User: The target is a RelE/ParE family plasmid stabilization protein from Mobiluncus mulieris: MSDIYRVIYAPLAYLDLRDIYAYIALDLESPDAAQNQIDRIQDQVSTLEFMPYRHAVVDWEPWRSQEVHRLPVNRYVVFYTIDEPIRLVTVIRVVYSGRNLLALAARDS

The starting binder is a nanobody: QLQLVESGGGLVQAGGSMRLSCAASRNIEPYNMGWHRQAPGKQRELVAKILFGAPKYADSVKGRFTISRDNTKNTVYLQMNSLKVEDTAVYYCAASNLLTGENYWGQGTQVTVSS

Where do they meet?

Model: With each chain numbered sequentially, the binder's CDR2 lies against target helices. Its F52 rests on target Y14, L17, R18 and Y21, and its K56 pairs with target D43. CDR3 reaches target strand residues R6 and Y9, along with P11 and Y14. All structures and binding effects here come from computation, not experiment.

User: Estimate whether the binder mutations K56R and L98G improve, impair or maintain binding.

Model: They likely impair it severely. Binder L98 leans on target Y9 and Y14 and shares a backbone hydrogen bond with Y9. Arginine keeps the charge at 56, but glycine removes the leucine side chain and may loosen CDR3. No reliable complex is predicted, so the start remains the working design.

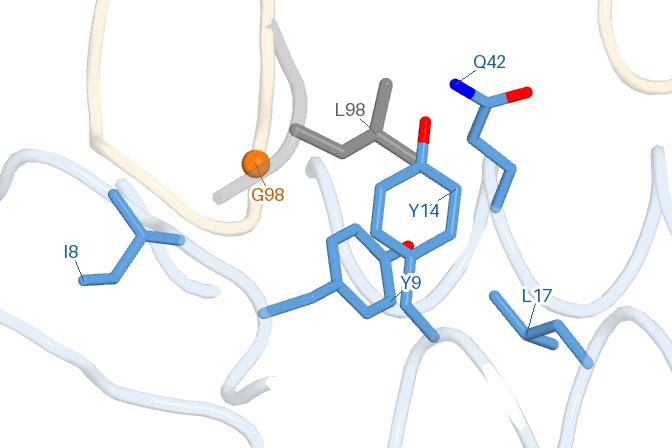
L98G near target Y9 and Y14, with the old side chain gray, the new residue orange and target residues blue. In every panel, a dashed line is a polar contact in that particular model; the discussion ignores those that don't recur across predictions.

User: Does L99F with T100I improve binding, or is it a liability?

Model: It's a major predicted liability. Binder L99 sits against target P11 and Y14, while binder T100 has a backbone hydrogen bond to target R6. The variant's placement is uncertain, but phenylalanine may be too bulky for the leucine's space.

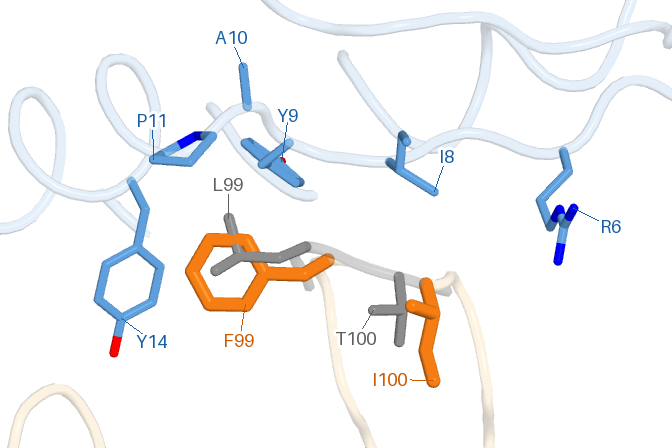
L99F and T100I beside target R6, P11 and Y14.

User: Choose one label for L99R with T100V: beneficial, detrimental or neutral.

Model: Strongly detrimental in the prediction, which finds no convincing arrangement. Arginine would bring charge to the rings of target P11 and Y14, plausibly a poor match, although valine also removes the hydroxyl at binder position 100.

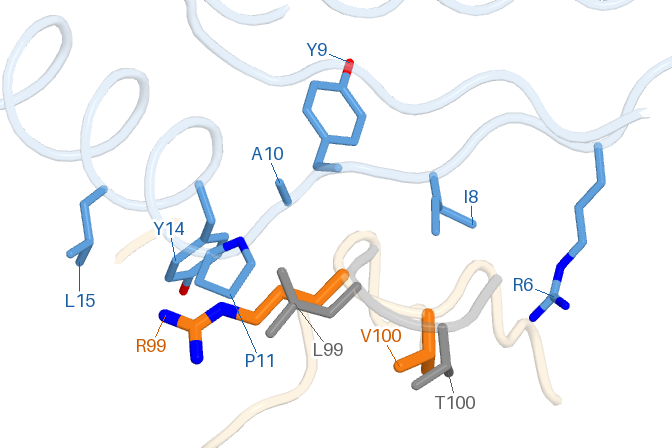
L99R and T100V beside target R6, P11 and Y14.

User: Should P30G with G53E be considered a gain-of-binding variant?

Model: Yes, it gains predicted binding and becomes the working design. Binder P30 in CDR1 only grazes target Y14, whereas G30 makes a backbone hydrogen bond to it, perhaps through added flexibility. Binder E53 keeps the backbone bond to target Y21 and adds packing there. Elsewhere, binder L51 settles against target Q42, and binder L98 leaves target Y14. Neither mutation can take sole credit.

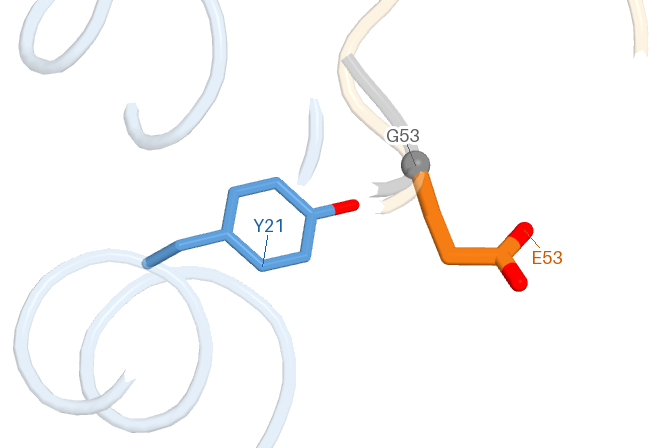
G53E next to target Y21.

User: Do A54L, K56R, N97D and L99R strengthen or weaken the complex?

Model: They weaken the modelled complex greatly, leaving no dependable structure. Binder A54 fits against target Y21 and Q35, where leucine may crowd, and R99 again replaces a nonpolar contact with charge. Binder K56 meets target D39 and D43 beforehand, while binder N97 has no consistent partner.

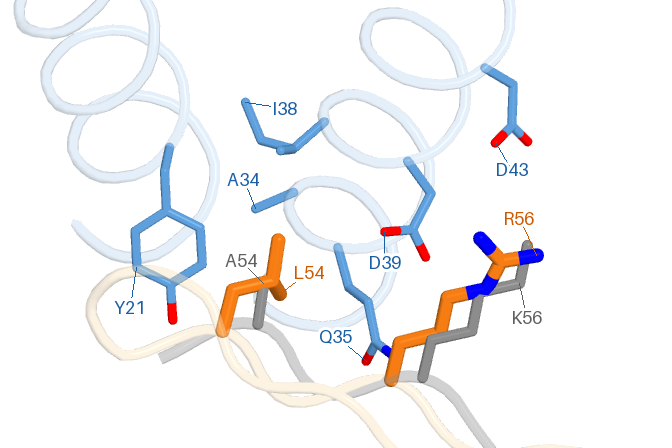
A54L and K56R with target Y21, Q35, D39 and D43.

User: Do G30Y, L98N, L99D and T100P impair binding?

Model: Yes, predicted binding is badly impaired, and the new contacts are unclear. Both binder leucines turn polar, probably weakening their packing against target Y9, P11 and Y14. Tyrosine at 30 and proline at 100 could also disturb the backbone bonds to target Y14 and R6.

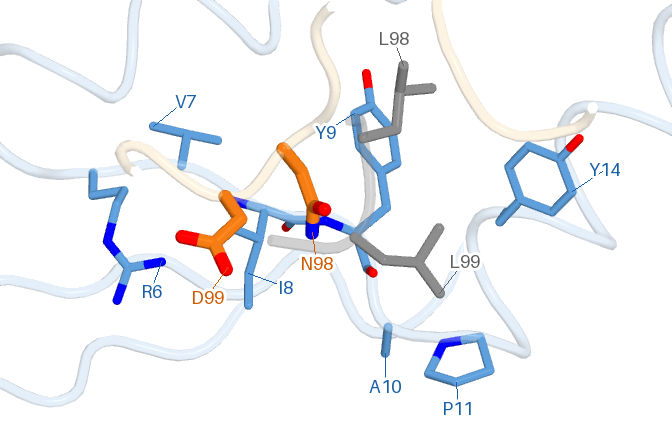
L98N and L99D overlaid on the earlier pose, near target Y9, P11 and Y14.

User: Estimate whether N32E with E53G improves, impairs or maintains binding.

Model: It likely improves binding, and both mutations enter the working design. Binder N32 hardly reaches target Q42, but the longer glutamate hydrogen-bonds to it. Restoring binder G53 gives up packing on target Y21, keeps that backbone bond and adds another to target Q35. The glutamate's packing at 53 therefore seems dispensable.

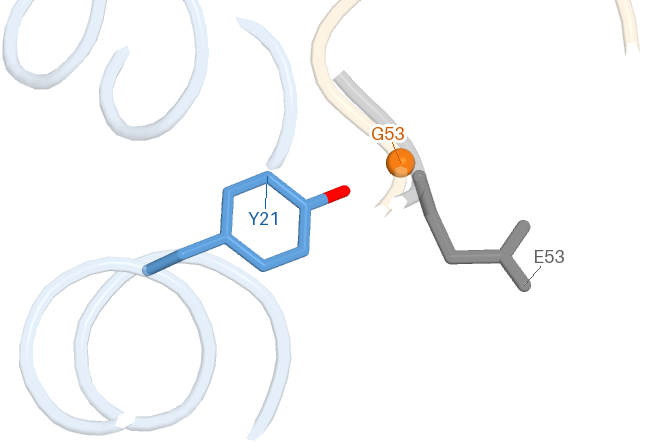
E53G next to target Y21.

User: Does E32L with F52V improve binding, or is it a liability?

Model: It's a serious liability by computation, with no trustworthy pose. Leucine's side chain cannot hydrogen-bond to target Q42, and valine is probably too small to span target Y14, L17, R18 and Y21 as the phenyl ring does.

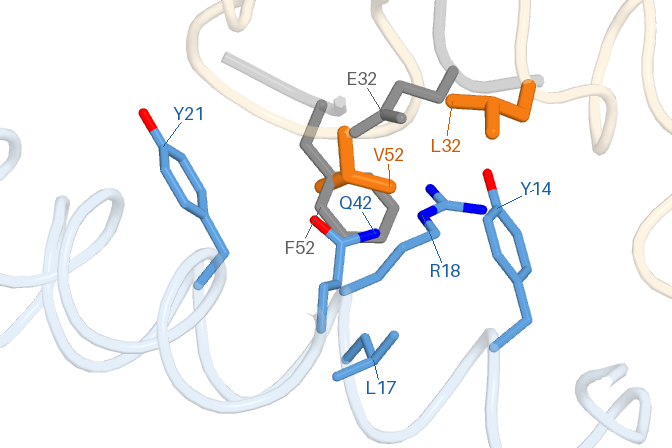
F52V and E32L among target Y14, L17, R18, Y21 and Q42.

User: Choose one label for E29D, P55A, K56R and L98M together: beneficial, detrimental or neutral.

Model: Beneficial, as predicted, so all four join the working design. Binder M98 keeps the backbone bond and packing with target Y9 and also reaches Y14, perhaps because methionine is more pliable. Position 55 trades packing on target Q35 for a backbone hydrogen bond.

There are costs. Binder D29 still bonds to target Y14 but loses the salt bridge to R18. Binder R56 still touches target D39 and bridges to D43, but lacks the D39 salt bridge that lysine has by this step. Binder L51 also eases off target Q42.

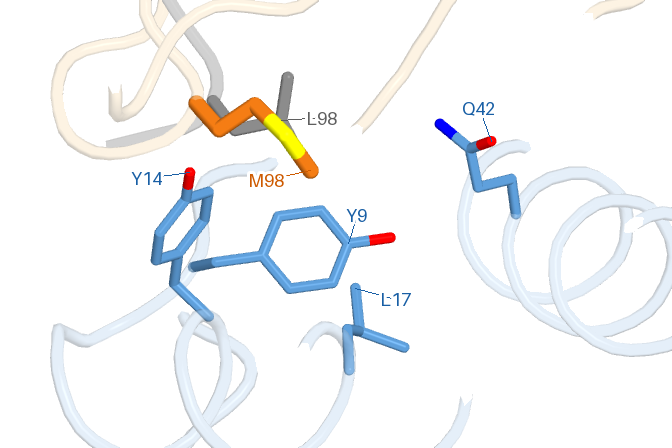
L98M near target Y9 and Y14.

User: Should D29E, E32N, A55P and L99R together count as a gain of binding?

Model: No, they bring a large predicted loss. Binder R99 merely brushes target I8, Y9 and P11, losing leucine's packing on P11 and Y14, and binder N32 drops the bond to target Q42. Binder E29 swaps its bond to target Y14 for the R18 salt bridge, while binder P55 keeps the backbone bond to target Q35.

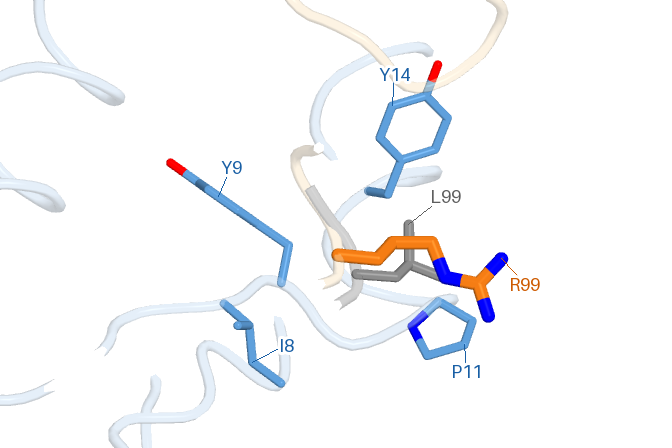
L99R beside target I8, Y9, P11 and Y14.

User: Do F52Y, A55D, R56I and L99V strengthen or weaken the complex?

Model: They are expected to weaken it sharply, and no clear binding mode emerges. Isoleucine cannot keep the salt bridge to target D43, and aspartate at 55, which faces target Q35, adds negative charge near an acidic stretch. The hydroxyl at 52 and shorter side chain at 99 may also upset packing around target Y14.

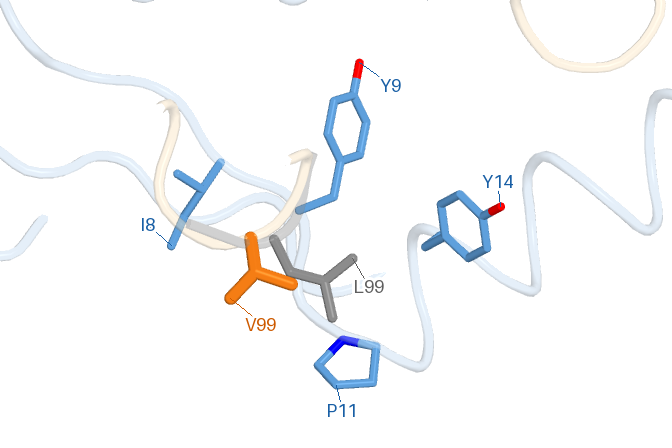
L99V overlaid on the earlier pose, near target P11 and Y14.

User: Does L51I with R56E impair binding?

Model: Yes, heavily, according to the prediction. Binder L51 only skims target Y14, I38 and Q42, whereas binder R56 engages the acidic target residues D39 and D43. Repulsion of the glutamate is a plausible cause, though no reliable structure confirms it.

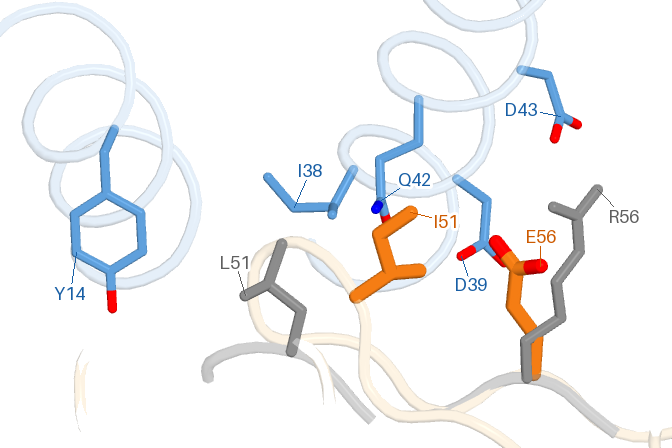
R56E and L51I overlaid on the earlier pose, near target D39, Q42 and D43.

User: Estimate whether D29E, G30P, A55P and R56K improve, impair or maintain binding.

Model: They likely impair it greatly. The binder prolines lose the backbone bonds from 30 to target Y14 and from 55 to target Q35, possibly through stiffness and their missing amide hydrogen. Binder E29 has a backbone bond to target Y14, and binder K56 bridges to both target D39 and D43, so an extra salt bridge does not ensure a better design.

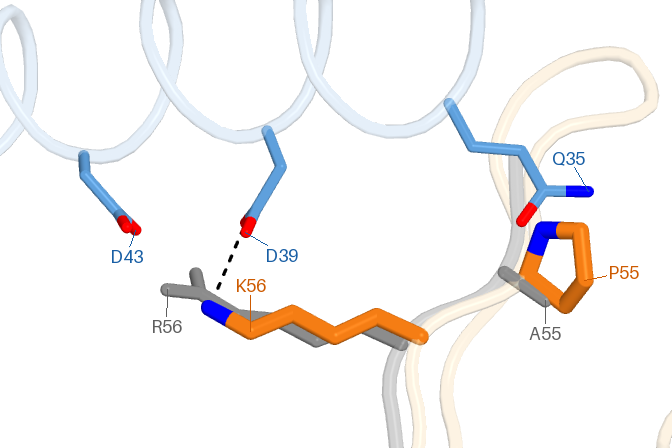
R56K and A55P with target Q35, D39 and D43.

User: Do G53I, A55G, R56K and L99I improve binding, or are they a liability?

Model: They're a large modelled liability. Binder I53 replaces its backbone bond to target Y21 with packing, and position 55 nearly leaves target Q35. Lysine at 56 misses the bridge to target D43, while isoleucine at 99 keeps target P11 but loses Y14. Binder F52 gains target I38, and binder A54 exchanges packing on target Y21 and I38 for a backbone bond to Y21, suggesting that CDR2 shifts.

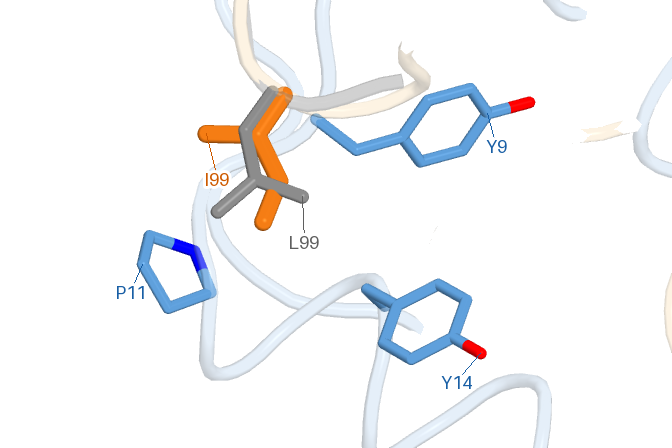
L99I beside target Y9, P11 and Y14.

User: Choose one label for D29E, G30S, L51Y and A54V: beneficial, detrimental or neutral.

Model: Detrimental by a wide computed margin, with the binder's position unresolved. Binder A54 nestles among target Y21, Q35 and I38, so enlarging both it and binder L51 may overfill the site. The CDR1 mutations also alter two residues that hydrogen-bond to target Y14.

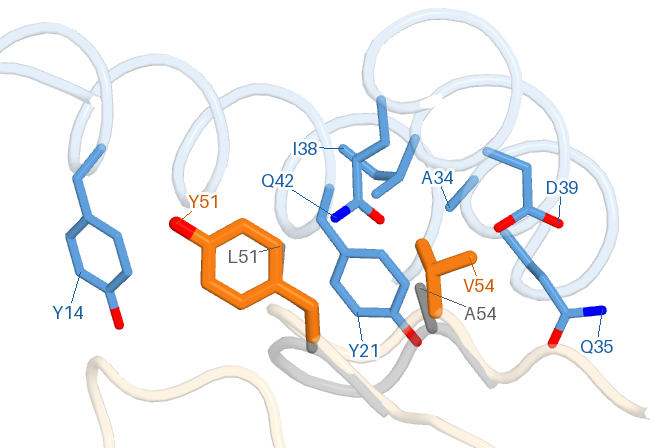
A54V and L51Y overlaid on the earlier pose, near target Y21, Q35, I38 and Q42.

User: Should D29S with A54P be considered a gain-of-binding variant?

Model: No, predicted binding falls steeply. Serine may be too short to hold the bond to target Y14, and proline may distort CDR2 where alanine meets target Y21, Q35 and I38. Without a credible pose, both remain inferences.

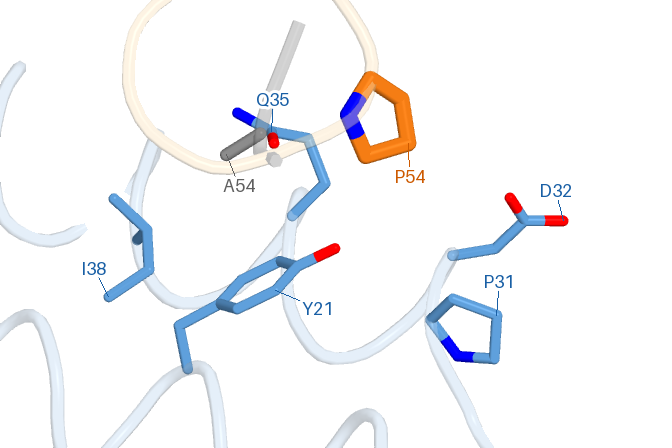
A54P among target Y21, Q35 and I38.

User: Does A54W with L99R strengthen or weaken the complex?

Model: It weakens the predicted complex drastically, leaving its geometry uncertain. Tryptophan probably cannot fit alanine's space by target Y21, Q35 and I38, and arginine again replaces the leucine covering target P11 and Y14.

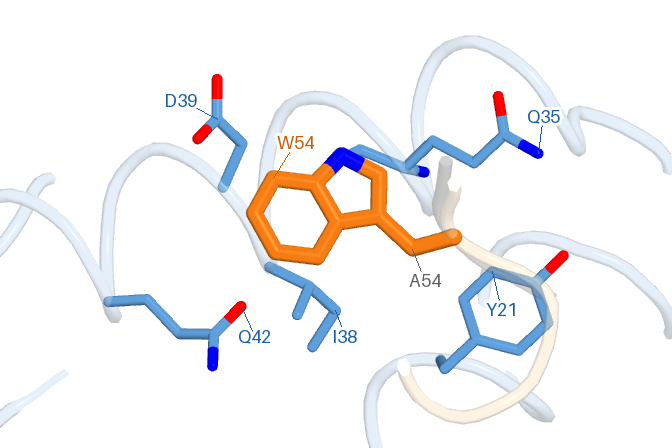
A54W among target Y21, Q35 and I38.

User: Do G30K, F52R, M98F and G101A impair binding?

Model: Yes, binding is expected to suffer greatly. Arginine replaces the binder's broad aromatic contact at 52, lysine may hinder the backbone bond from 30 to target Y14, and a rigid ring at 98 may fit target Y9 and Y14 poorly. Binder G101 has only glancing contact with target R6 and I8. No firm pose separates these effects.

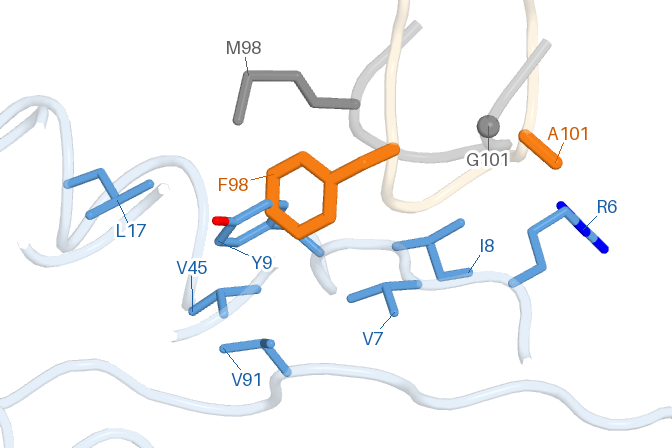
M98F and G101A overlaid on the earlier pose, near target R6, I8 and Y9.

User: Which design is best overall?

Model: The working design carrying E29D, P30G, N32E, P55A, K56R and L98M has far better predicted binding than the start, and a confidently modelled interface. Its sequence is: QLQLVESGGGLVQAGGSMRLSCAASRNIDGYEMGWHRQAPGKQRELVAKILFGAARYADSVKGRFTISRDNTKNTVYLQMNSLKVEDTAVYYCAASNMLTGENYWGQGTQVTVSS

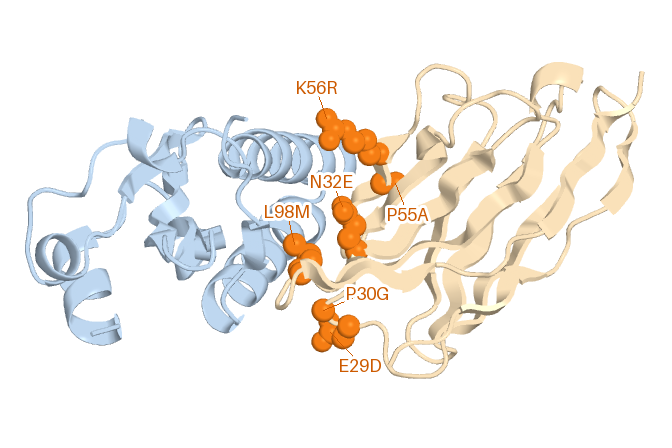
The final complex, with the target pale blue, the binder pale orange and side chains that differ from the start as orange spheres.

User: What does this target want from a binder?

Model: The predictions favor nonpolar cover around target Y14, supplied by binder F52, a flexible M98 that also pairs with the target Y9 backbone, and L99 against target P11. They favor small binder residues close to the helices: glycine at 30 and 53 and alanine at 55 for backbone hydrogen bonds, and alanine at 54 for packing. For polar contacts, they favor binder D29 toward target Y14, binder E32 toward target Q42, and a positive side chain at 56 facing target D39 and D43.

They disfavor designs that replace binder F52 or L99, enlarge A54, remove the positive charge at 56, or restore prolines at 30 and 55. Because every step combines mutations, each of these single-position preferences is an inference.